# Nanobody substitutions against a bacterial transcriptional activator domain

The target is a bacterial transcriptional activator domain-containing protein from unclassified Myxococcales.

Target sequence, possibly a single domain: MELMRQRNSSVTDLHAQVSDALRLGRVAEALELYERMEKKKPNEPRWSHRKGELLHKMGRDLDAWMAYQRAVELYAAQGFEARAAATAKLMQQLQTHHSA

Starting nanobody, numbered sequentially like the target: QVQLVESGGGLAQAGGSLRLSCAASGRTDSIDLMAWFRQPPGKEREFVAAGSWVLDTTYYADSVKGRFTISRDNAKNTVYLQMNSLKPEDTAVYYCAATDFLTPTPREFYDYWGQGTQVTVSS

Predicted complex (target, then binder):
């Protein structure tokens, strides 16, 4: 039933869609939605960070590392130094675990 | 915005039980995970337990696993922490926290915090 939309879906609408997909176990759909959210709001670090969380939960640690790296870059660019440092530590823990 | 209010703290004897509540109000549709932290006397705030609304998963610190249970009442936007087999080292101010991240994260990533409720466990 969707009439042609005159404007893009809001970030809140996409967040709800991700939540619904995760509740139904539709991980591939959730990842695609996170990538859409990243493109819609390219300066927002939360979506890359959340993508990293999901990928890590799936055991895809190299992919998670890449997503966290993007989040670190965005946190740092926006002056969120504590968040950038905490996320970088998560990245380091992934590499240490993987190397061991 | 989101407001978090803890209740249920108090004095207990070792081996006893307490139940903490955290009621969330405001724009709670942006909350994906709620957590309990605690700050023991003279120590930093530390993670205790969390529940994810979207992953339907619970998480526990090793020190409380098997003794504490987190649960929720979605109709009331309330999270509970059932604390059994209490030990003196559980003495702390307990804080409720909320985030739109999916899994337990460092405390820097929680956007909303309650005022805390004191739990004191005597020997």
């Amino acid at each position: 039933m969707e009439l042609m939309r005159q404007r893009n879906s809001s970030v809140t609408d996409l967040h709800a869609q991700v939540s619904d997909a995760l509740r139904l176990g539709r991980v591939a759909e959730a990842l695609e939605l996170y990538e859409r959210m990243e493109k819609k709001k390219p300066n927002e670090p939360r979506w890359s960070h959340r993508k990293g969380e999901l990928l890590h939960k799936m055991g895809r640690d190299l992919d998670a590392w890449m997503a966290y790296q993007r989040a670190v870059e965005l946190y740092a660019a926006q002056g969120f130094e504590a968040r950038a440092a905490a996320t970088a530590k998560l990245m380091q823990q992934l590499q240490t675990h993987h190397s061991a | 915005q989101v407001q978090l209010v803890e209740s249920g703290g108090g004095l207990a004897q070792a081996g006893g039980s307490l139940r903490l509540s955290c009621a969330a109000s405001g724009r709670t549709d942006s909350i994906d995970l709620m957590a309990w932290f605690r700050q023991p006397p003279g120590k930093e705030r530390e993670f205790v337990a969390a529940g994810s609304w979207v992953l339907d998963t619970t998480y526990y610190a090793d020190s409380v696993k098997g003794r504490f249970t987190i649960s929720r009442d979605n109709a009331k936007n309330t999270v509970y922490l059932q604390m059994n087999s209490l030990k003196p080292e559980d003495t702390a101010v307990y804080y409720c926290a909320a985030t739109d991240f999916l899994t337990p994260t460092p405390r820097e990533f929680y956007d909303y915090w309650g005022q805390g409720t004191q739990v004191t466990v005597s020997s």

All structures and binding outcomes here are computational estimates, and none has been measured.

## CDR1 and CDR3 against the target's helices

Problem: What follows from changing the binder's Asp32 to Tyr in CDR1 and Asp111 to Glu in CDR3?

Solution: Predicted affinity holds about level, so the starting design remains the reference, the best design so far. Asp32 hydrogen-bonds to the target's His15, whereas Tyr32 bonds to that residue's backbone and packs against His15 and Val18. Glu111 keeps the negative charge but loses the salt bridges to the target's Arg46 and Arg83. Gain and loss may cancel.

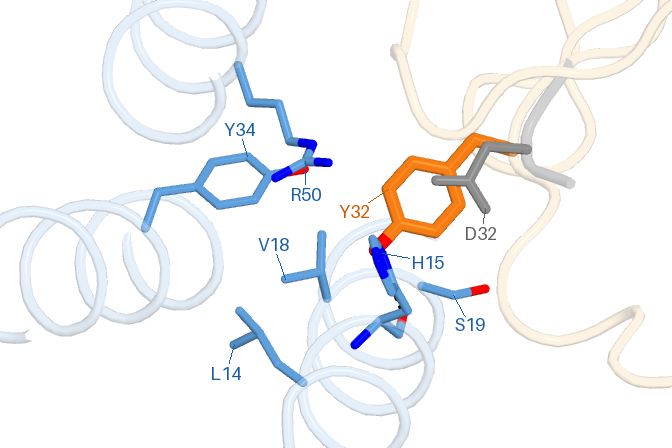
Asp32 to Tyr near His15 and Val18, with the old side chain gray, the new one orange and target residues blue. These views use one predicted model apiece and draw its polar contacts as dashes; some don't hold up in repeat predictions, and the text doesn't count them.

Problem: How does the binder fare with Pro106 to Leu and Phe109 to Leu in CDR3?

Solution: This variant ranks higher and becomes the reference. Position 106 moves from the target's Ala86 to Leu90, a plausible hydrophobic match. Leu109 keeps the target's His49 but gives up Tyr75, Arg83 and Ala86. Elsewhere, binder Val54 gains the target's Arg23, while binder Leu102 leaves Leu22 and Tyr34. Neither substitution can be credited alone.

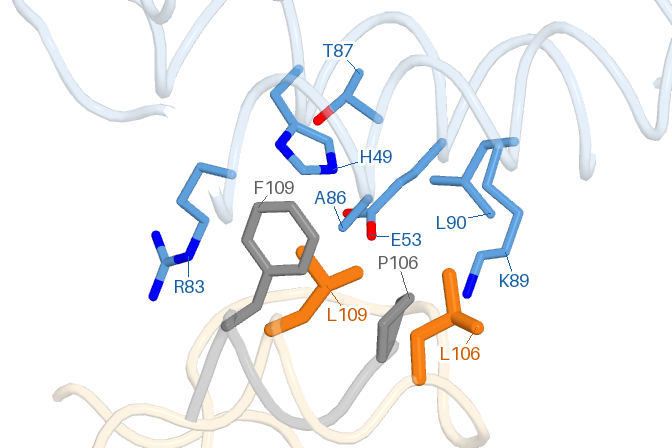
Pro106 to Leu and Phe109 to Leu near the target's His49, Ala86 and Leu90.

Problem: What about Asp32 to Tyr together with Asp100 to Tyr in CDR3?

Solution: The pair underperforms in silico. Asp32 only grazes the target in this reference, while Tyr32 packs against the target's Leu22 and Arg50 and hydrogen-bonds to Tyr34 and Arg50. Tyr100 lies against the target's Arg46 and Arg50, but a neutral ring cannot reproduce the aspartate's salt bridges to them. That loss may outweigh the new contacts.

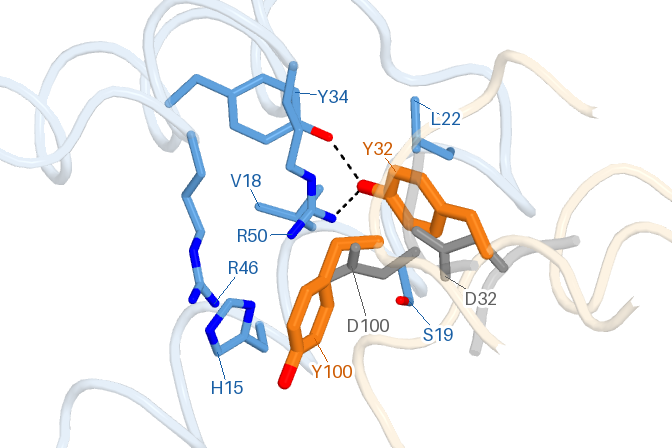
Asp32 to Tyr and Asp100 to Tyr near the target's Leu22, Tyr34, Arg46 and Arg50.

Problem: What is the effect of Ser30 to Gly in CDR1 with Glu108 to Asp in CDR3?

Solution: Predicted affinity falls. Position 30 only brushes the target's His15 either way. Glu108 packs against the target's Ala86 and makes a backbone hydrogen bond with Arg83, both of which the shorter Asp108 hardly reaches. The binder also shifts, and its Asp100 loses the salt bridge to the target's Arg50, so the cost may be spread out.

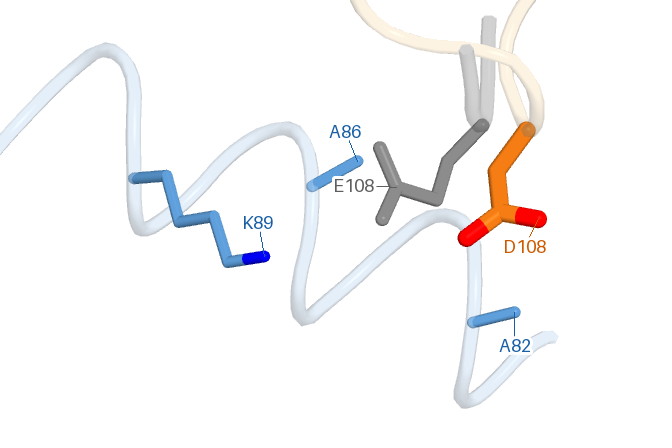
Glu108 to Asp near the target's Ala82 and Ala86.

Problem: Where do Asp100 to Glu and Leu109 to Ala leave the binder?

Solution: It ranks far lower. No reliable binding arrangement emerges, so new contacts cannot be read. In the reference, Asp100 pairs with the target's Arg46 and Arg50, and Leu109 rests on its His49. A longer acid could misplace the charge, and alanine could leave a gap.

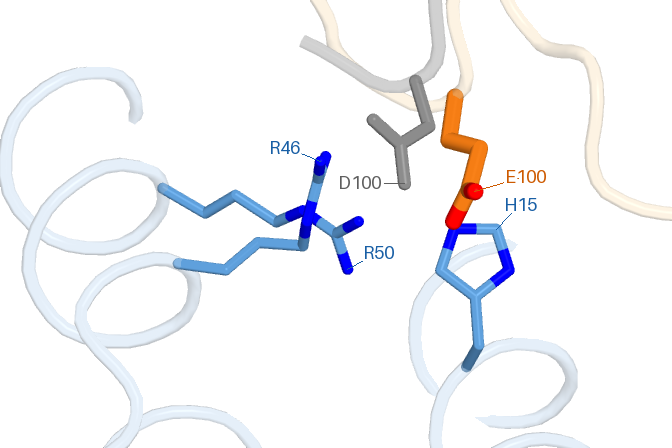
Asp100 to Glu, overlaid on the reference pose, near the target's His15, Arg46 and Arg50.

Problem: How does Asp32 to Pro combine with Asp111 to Ser?

Solution: The combination is predicted to be very harmful, and its placement on the target is uncertain. Serine lacks the charge that pairs Asp111 with the target's Arg46 and Arg83. Those bridges also vanish in the Tyr32 and Glu111 variant without a net penalty, so proline's constraint on the CDR1 backbone may contribute.

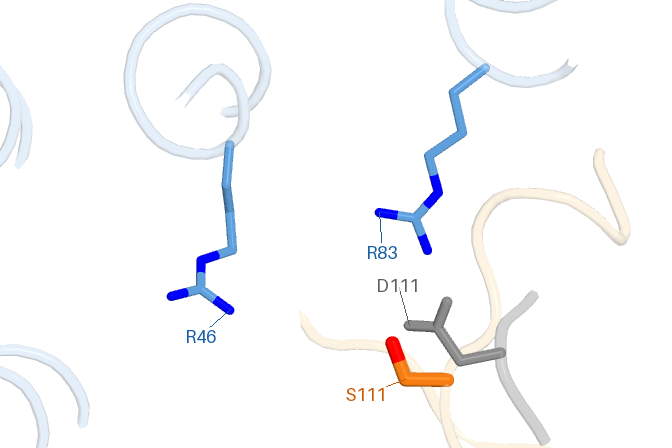
Asp111 to Ser near the target's Arg46 and Arg83.

## The middle of CDR3 and the edges of the interface

Problem: What comes of Tyr59 to Gln in CDR2 and Thr103 to Asp in CDR3?

Solution: The variant ranks below the reference. Gln59 loses a faint contact with the target's Lys57. Thr103 hydrogen-bonds to the target's Glu53 through both backbone and side chain, but Asp103 keeps only the backbone bond. Replacing a hydroxyl donor with an acid beside another acid is the likelier cost.

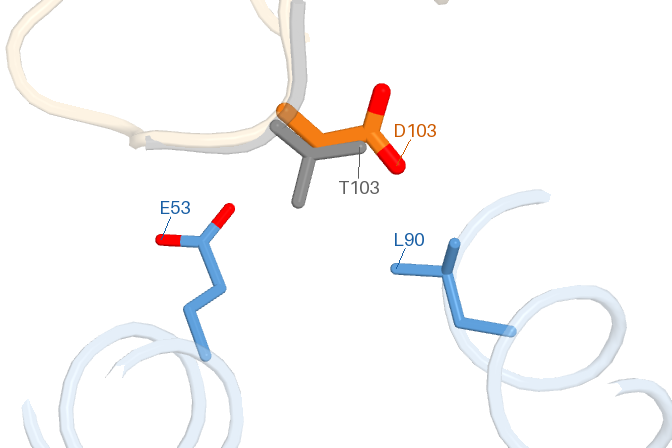
Thr103 to Asp near the target's Glu53 and Leu90.

Problem: How do Arg27 to Gly in CDR1 and Phe101 to Tyr in CDR3 perform?

Solution: They underperform in silico. Gly27 gives up a marginal contact with the target's Thr12. Tyr101 retains the phenylalanine's packing against the target's Arg46, His49, Arg50 and Glu53, and adds a hydrogen bond to Tyr75. The contacts do not explain the drop, though burying a hydroxyl or loosening CDR1 could.

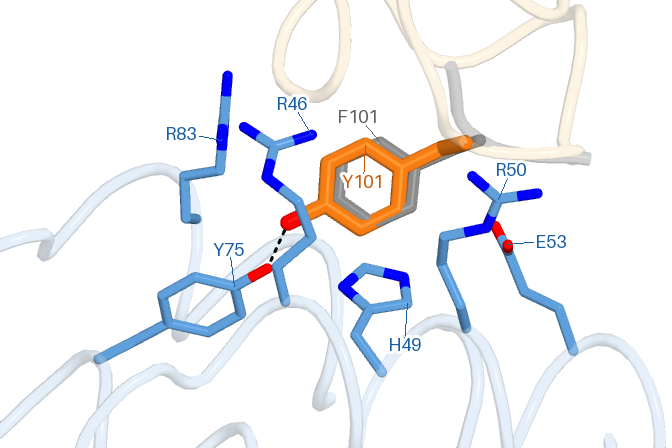
Phe101 to Tyr among the target's Arg46, His49, Arg50, Glu53 and Tyr75.

Problem: What does Leu106 to Arg do by itself?

Solution: Predicted affinity falls sharply, and the complex can no longer be modelled with confidence. Leu106 lies against the target's Leu90. A long, positively charged side chain probably suits that nonpolar spot poorly, especially with the target's Lys89 nearby.

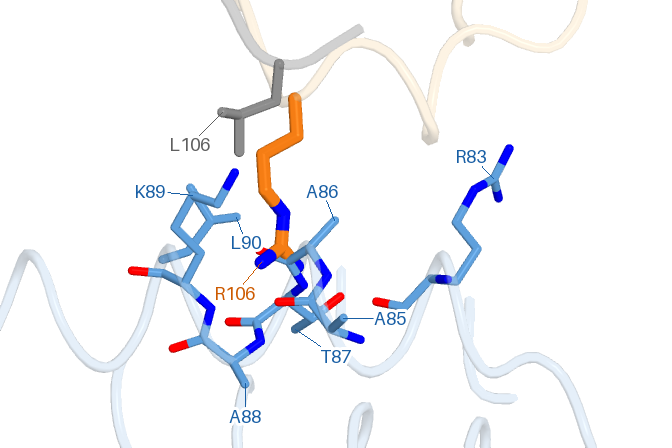
Leu106 to Arg, overlaid on the reference pose, near the target's Ala86, Lys89 and Leu90.

Problem: And Leu106 to Val, accompanied by Asp111 to Gly?

Solution: These are predicted to be harmful. Valine stays nonpolar but is shorter, and only skims the target's Leu90 and Ala86. Glycine removes the salt bridges to the target's Arg46 and Arg83. Either loss could account for the result.

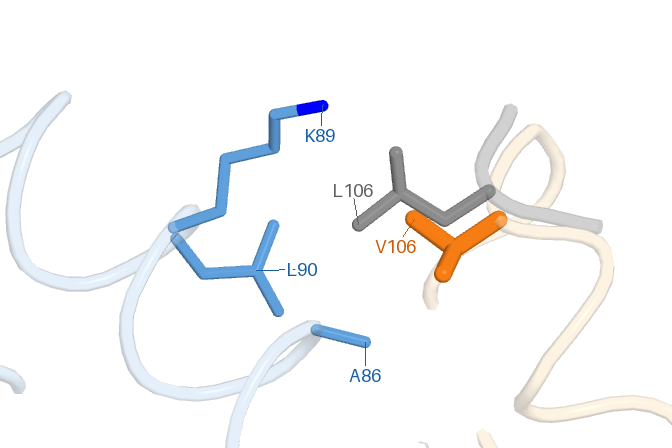
Leu106 to Val near the target's Ala86, Lys89 and Leu90.

## CDR1 position 32 and the CDR3 loop

Problem: How does the binder respond to Asp32 to Leu alone?

Solution: It ranks far higher, and this variant becomes the reference. Asp32 makes only glancing contact with the target's His15 and Ser19, whereas Leu32 packs against its Leu22. Exchanging a charge with no firm partner for a hydrophobic contact probably explains the gain. Binder Glu108 also picks up the target's Ala82.

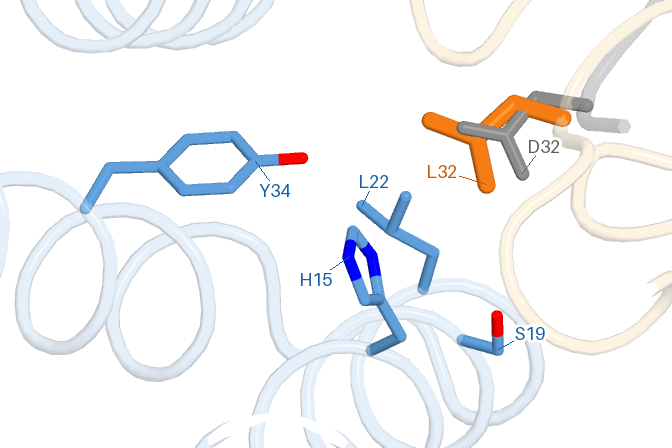
Asp32 to Leu near the target's His15, Ser19, Leu22 and Tyr34.

Problem: What happens with Asp100 to Arg and Glu108 to Ile?

Solution: Predicted affinity drops steeply, with no dependable pose to inspect. Arg100 would put a positive charge where aspartate pairs with the target's Arg46 and Arg50, making repulsion likely. Ile108 removes another acid, one that contacts the target's Ala82 and Arg83. Their separate effects are unknown.

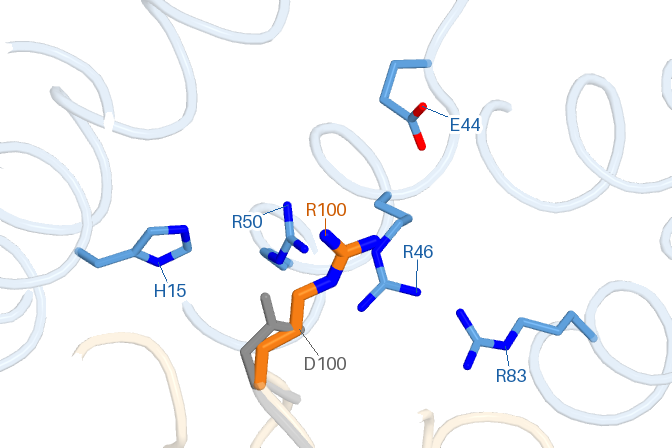
Asp100 to Arg, overlaid on the reference pose, near the target's Arg46, Arg50 and Arg83.

Problem: What results from Thr99 to Ser and Leu109 to Phe, both in CDR3?

Solution: The variant outperforms the reference in silico and replaces it. Position 99 has no lasting contact with the target in either form. Leu109 touches the target's His49 and Arg83, while the restored ring spans His49, Ala86, Thr87 and Leu90. That broader packing is the likelier source of the gain, although Ser99 could help indirectly.

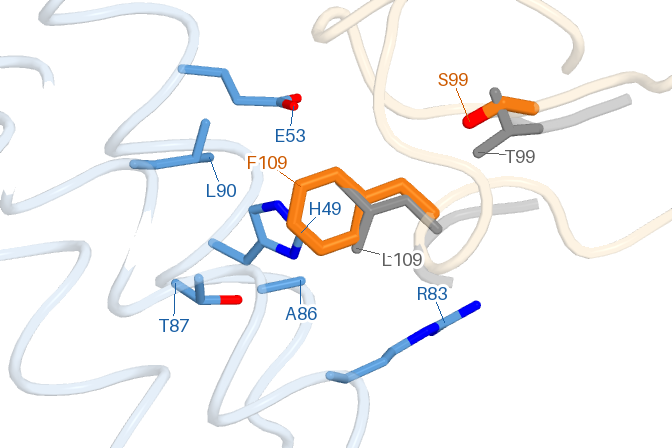
Thr99 to Ser and Leu109 to Phe, with the target's His49, Ala86, Thr87 and Leu90.

Problem: What does Leu32 to Val change?

Solution: The design ranks lower. Val32 loses the packing against the target's Leu22 and finds no other stable partner. A salt bridge gained between binder Asp100 and the target's Arg46 does not make up the difference. Position 32 seems to need reach as well as hydrophobicity.

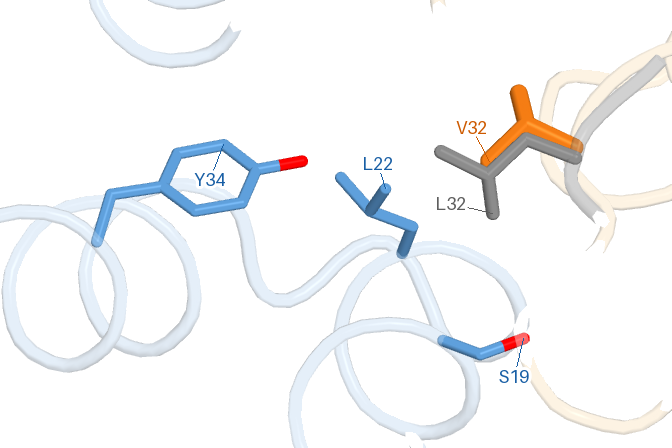
Leu32 to Val near the target's Ser19, Leu22 and Tyr34.

Problem: How does Thr103 to Leu affect the design?

Solution: This substitution is predicted to be very harmful. Leu103 rests against the target's Glu53, but the threonine's side-chain and backbone hydrogen bonds to it are gone. CDR1 suffers too, as binder Asp29 loses its bond to the target's Ser19 and binder Leu32 leaves Leu22. Thr103 may therefore help seat the whole nanobody.

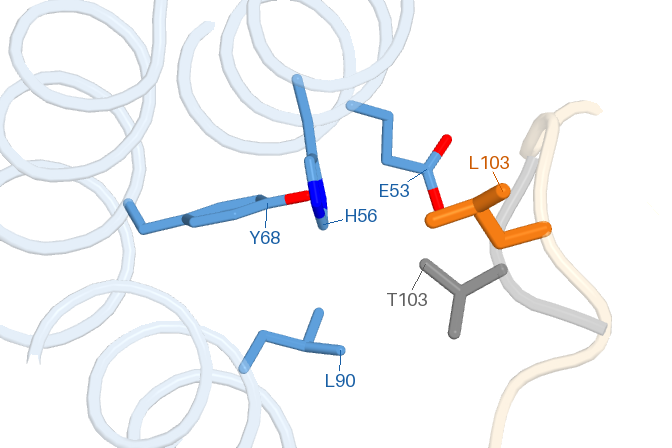
Thr103 to Leu near the target's Glu53, His56 and Tyr68.

Problem: What is the outcome of Leu32 to Ser?

Solution: Predicted affinity falls a long way. The small, polar serine leaves the target's Leu22 and merely brushes its Arg50. Binder Arg27 and Asp29 also lose their hydrogen bonds to the target's Thr12 and Ser19. Leucine's packing plausibly holds CDR1 in place.

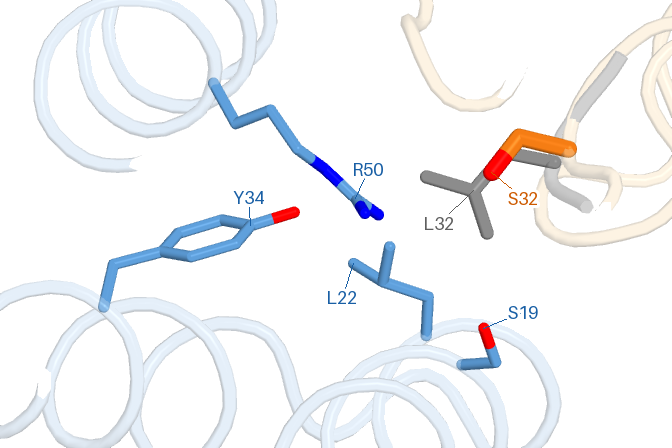
Leu32 to Ser near the target's Ser19, Leu22, Tyr34 and Arg50.

## The CDR3 aromatics and nearby loop positions

Problem: How does Phe101 to Trp work alongside Phe109 to Ile?

Solution: The pair underperforms badly in silico and yields no trustworthy pose. In the reference, both rings pack against the target's His49. Tryptophan may be too bulky for the space among the target's Arg46, Arg50 and Glu53, and isoleucine may cover Ala86, Thr87 and Leu90 less well.

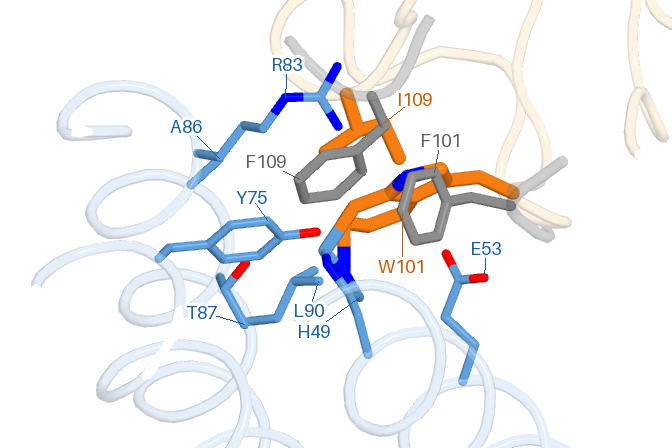
Phe101 to Trp and Phe109 to Ile near the target's His49, Glu53, Ala86 and Leu90.

Problem: What if Leu55 to Thr in CDR2 accompanies Phe101 to Tyr?

Solution: The variant ranks much lower. Leu55 packs against the target's Leu22 and Lys57, but the smaller, more polar Thr55 keeps only a trace of the Lys57 contact. Tyr101 again preserves the ring's packing and bonds to the target's Tyr75. Lost cover over Leu22 is a plausible cause, though tyrosine may share the responsibility.

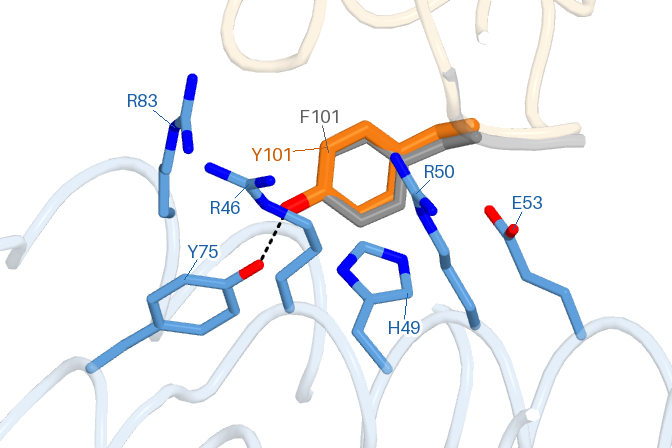
Phe101 to Tyr among the target's Arg46, His49, Arg50, Glu53 and Tyr75.

Problem: What is the effect of Leu106 to Pro with Tyr110 to Phe in CDR3?

Solution: Predicted affinity is far lower. Leu106 only lightly touches the target's Ala86 and Leu90 in this reference, and Pro106 packs against Ala86. Position 110 makes no consistent contact either way. These direct contacts explain little, but binder Glu108 loses the target's Ala82 and Ala86, and binder Arg27 loses Thr12, hinting at a change in how the loops sit.

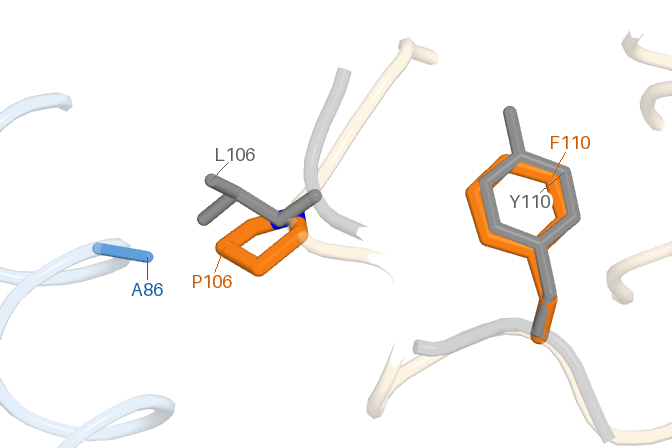
Leu106 to Pro and Tyr110 to Phe, with the reference overlaid on the variant's pose, near the target's Ala86.

## The whole interface

The best design carries Asp32 to Leu, Thr99 to Ser and Pro106 to Leu, with position 109 back at its original phenylalanine. It ranks far above the starting nanobody, and its interface is predicted with confidence.

Final sequence: QVQLVESGGGLAQAGGSLRLSCAASGRTDSILLMAWFRQPPGKEREFVAAGSWVLDTTYYADSVKGRFTISRDNAKNTVYLQMNSLKPEDTAVYYCAASDFLTPTLREFYDYWGQGTQVTVSS

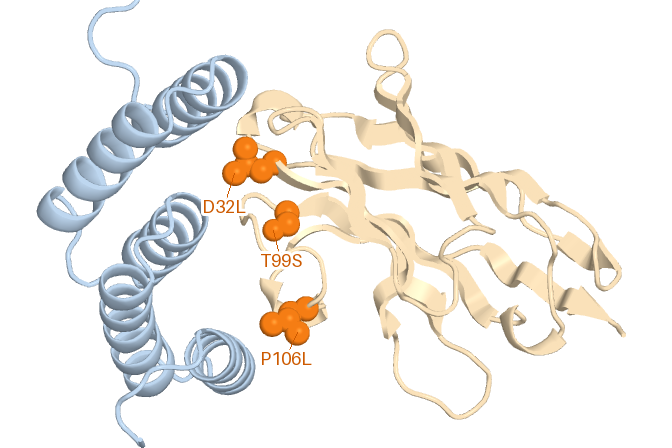
The final complex, with the target pale blue, the binder pale orange and side chains that differ from the start as orange spheres.

The predictions favor hydrophobic cover over the target's Leu22, supplied by binder Leu32, Val54 and Leu55. Leucine at 32 has the clearest support, since aspartate, valine and serine each rank lower in direct comparisons.

In CDR3, they favor phenylalanine at 101, against the target's Arg46, His49, Arg50 and Glu53, and at 109, across His49, Ala86, Thr87 and Leu90. Leucine is the preferred residue at binder position 106, near the target's Leu90. The polar contacts appear to call for a hydroxyl donor, Thr103, facing the target's Glu53, and short acids, Asp100 and Asp111, facing its Arg50 and Arg83, with binder Glu108 beside Ala82, Arg83 and Ala86.

The predictions disfavor arginine at 106, leucine at 103 and short side chains at 32. Variants that replace Asp100, enlarge Phe101 or shrink Leu55 also rank lower, though each carries a second substitution. Extra contacts are no guarantee, as both Tyr101 variants add a hydrogen bond and still underperform in silico.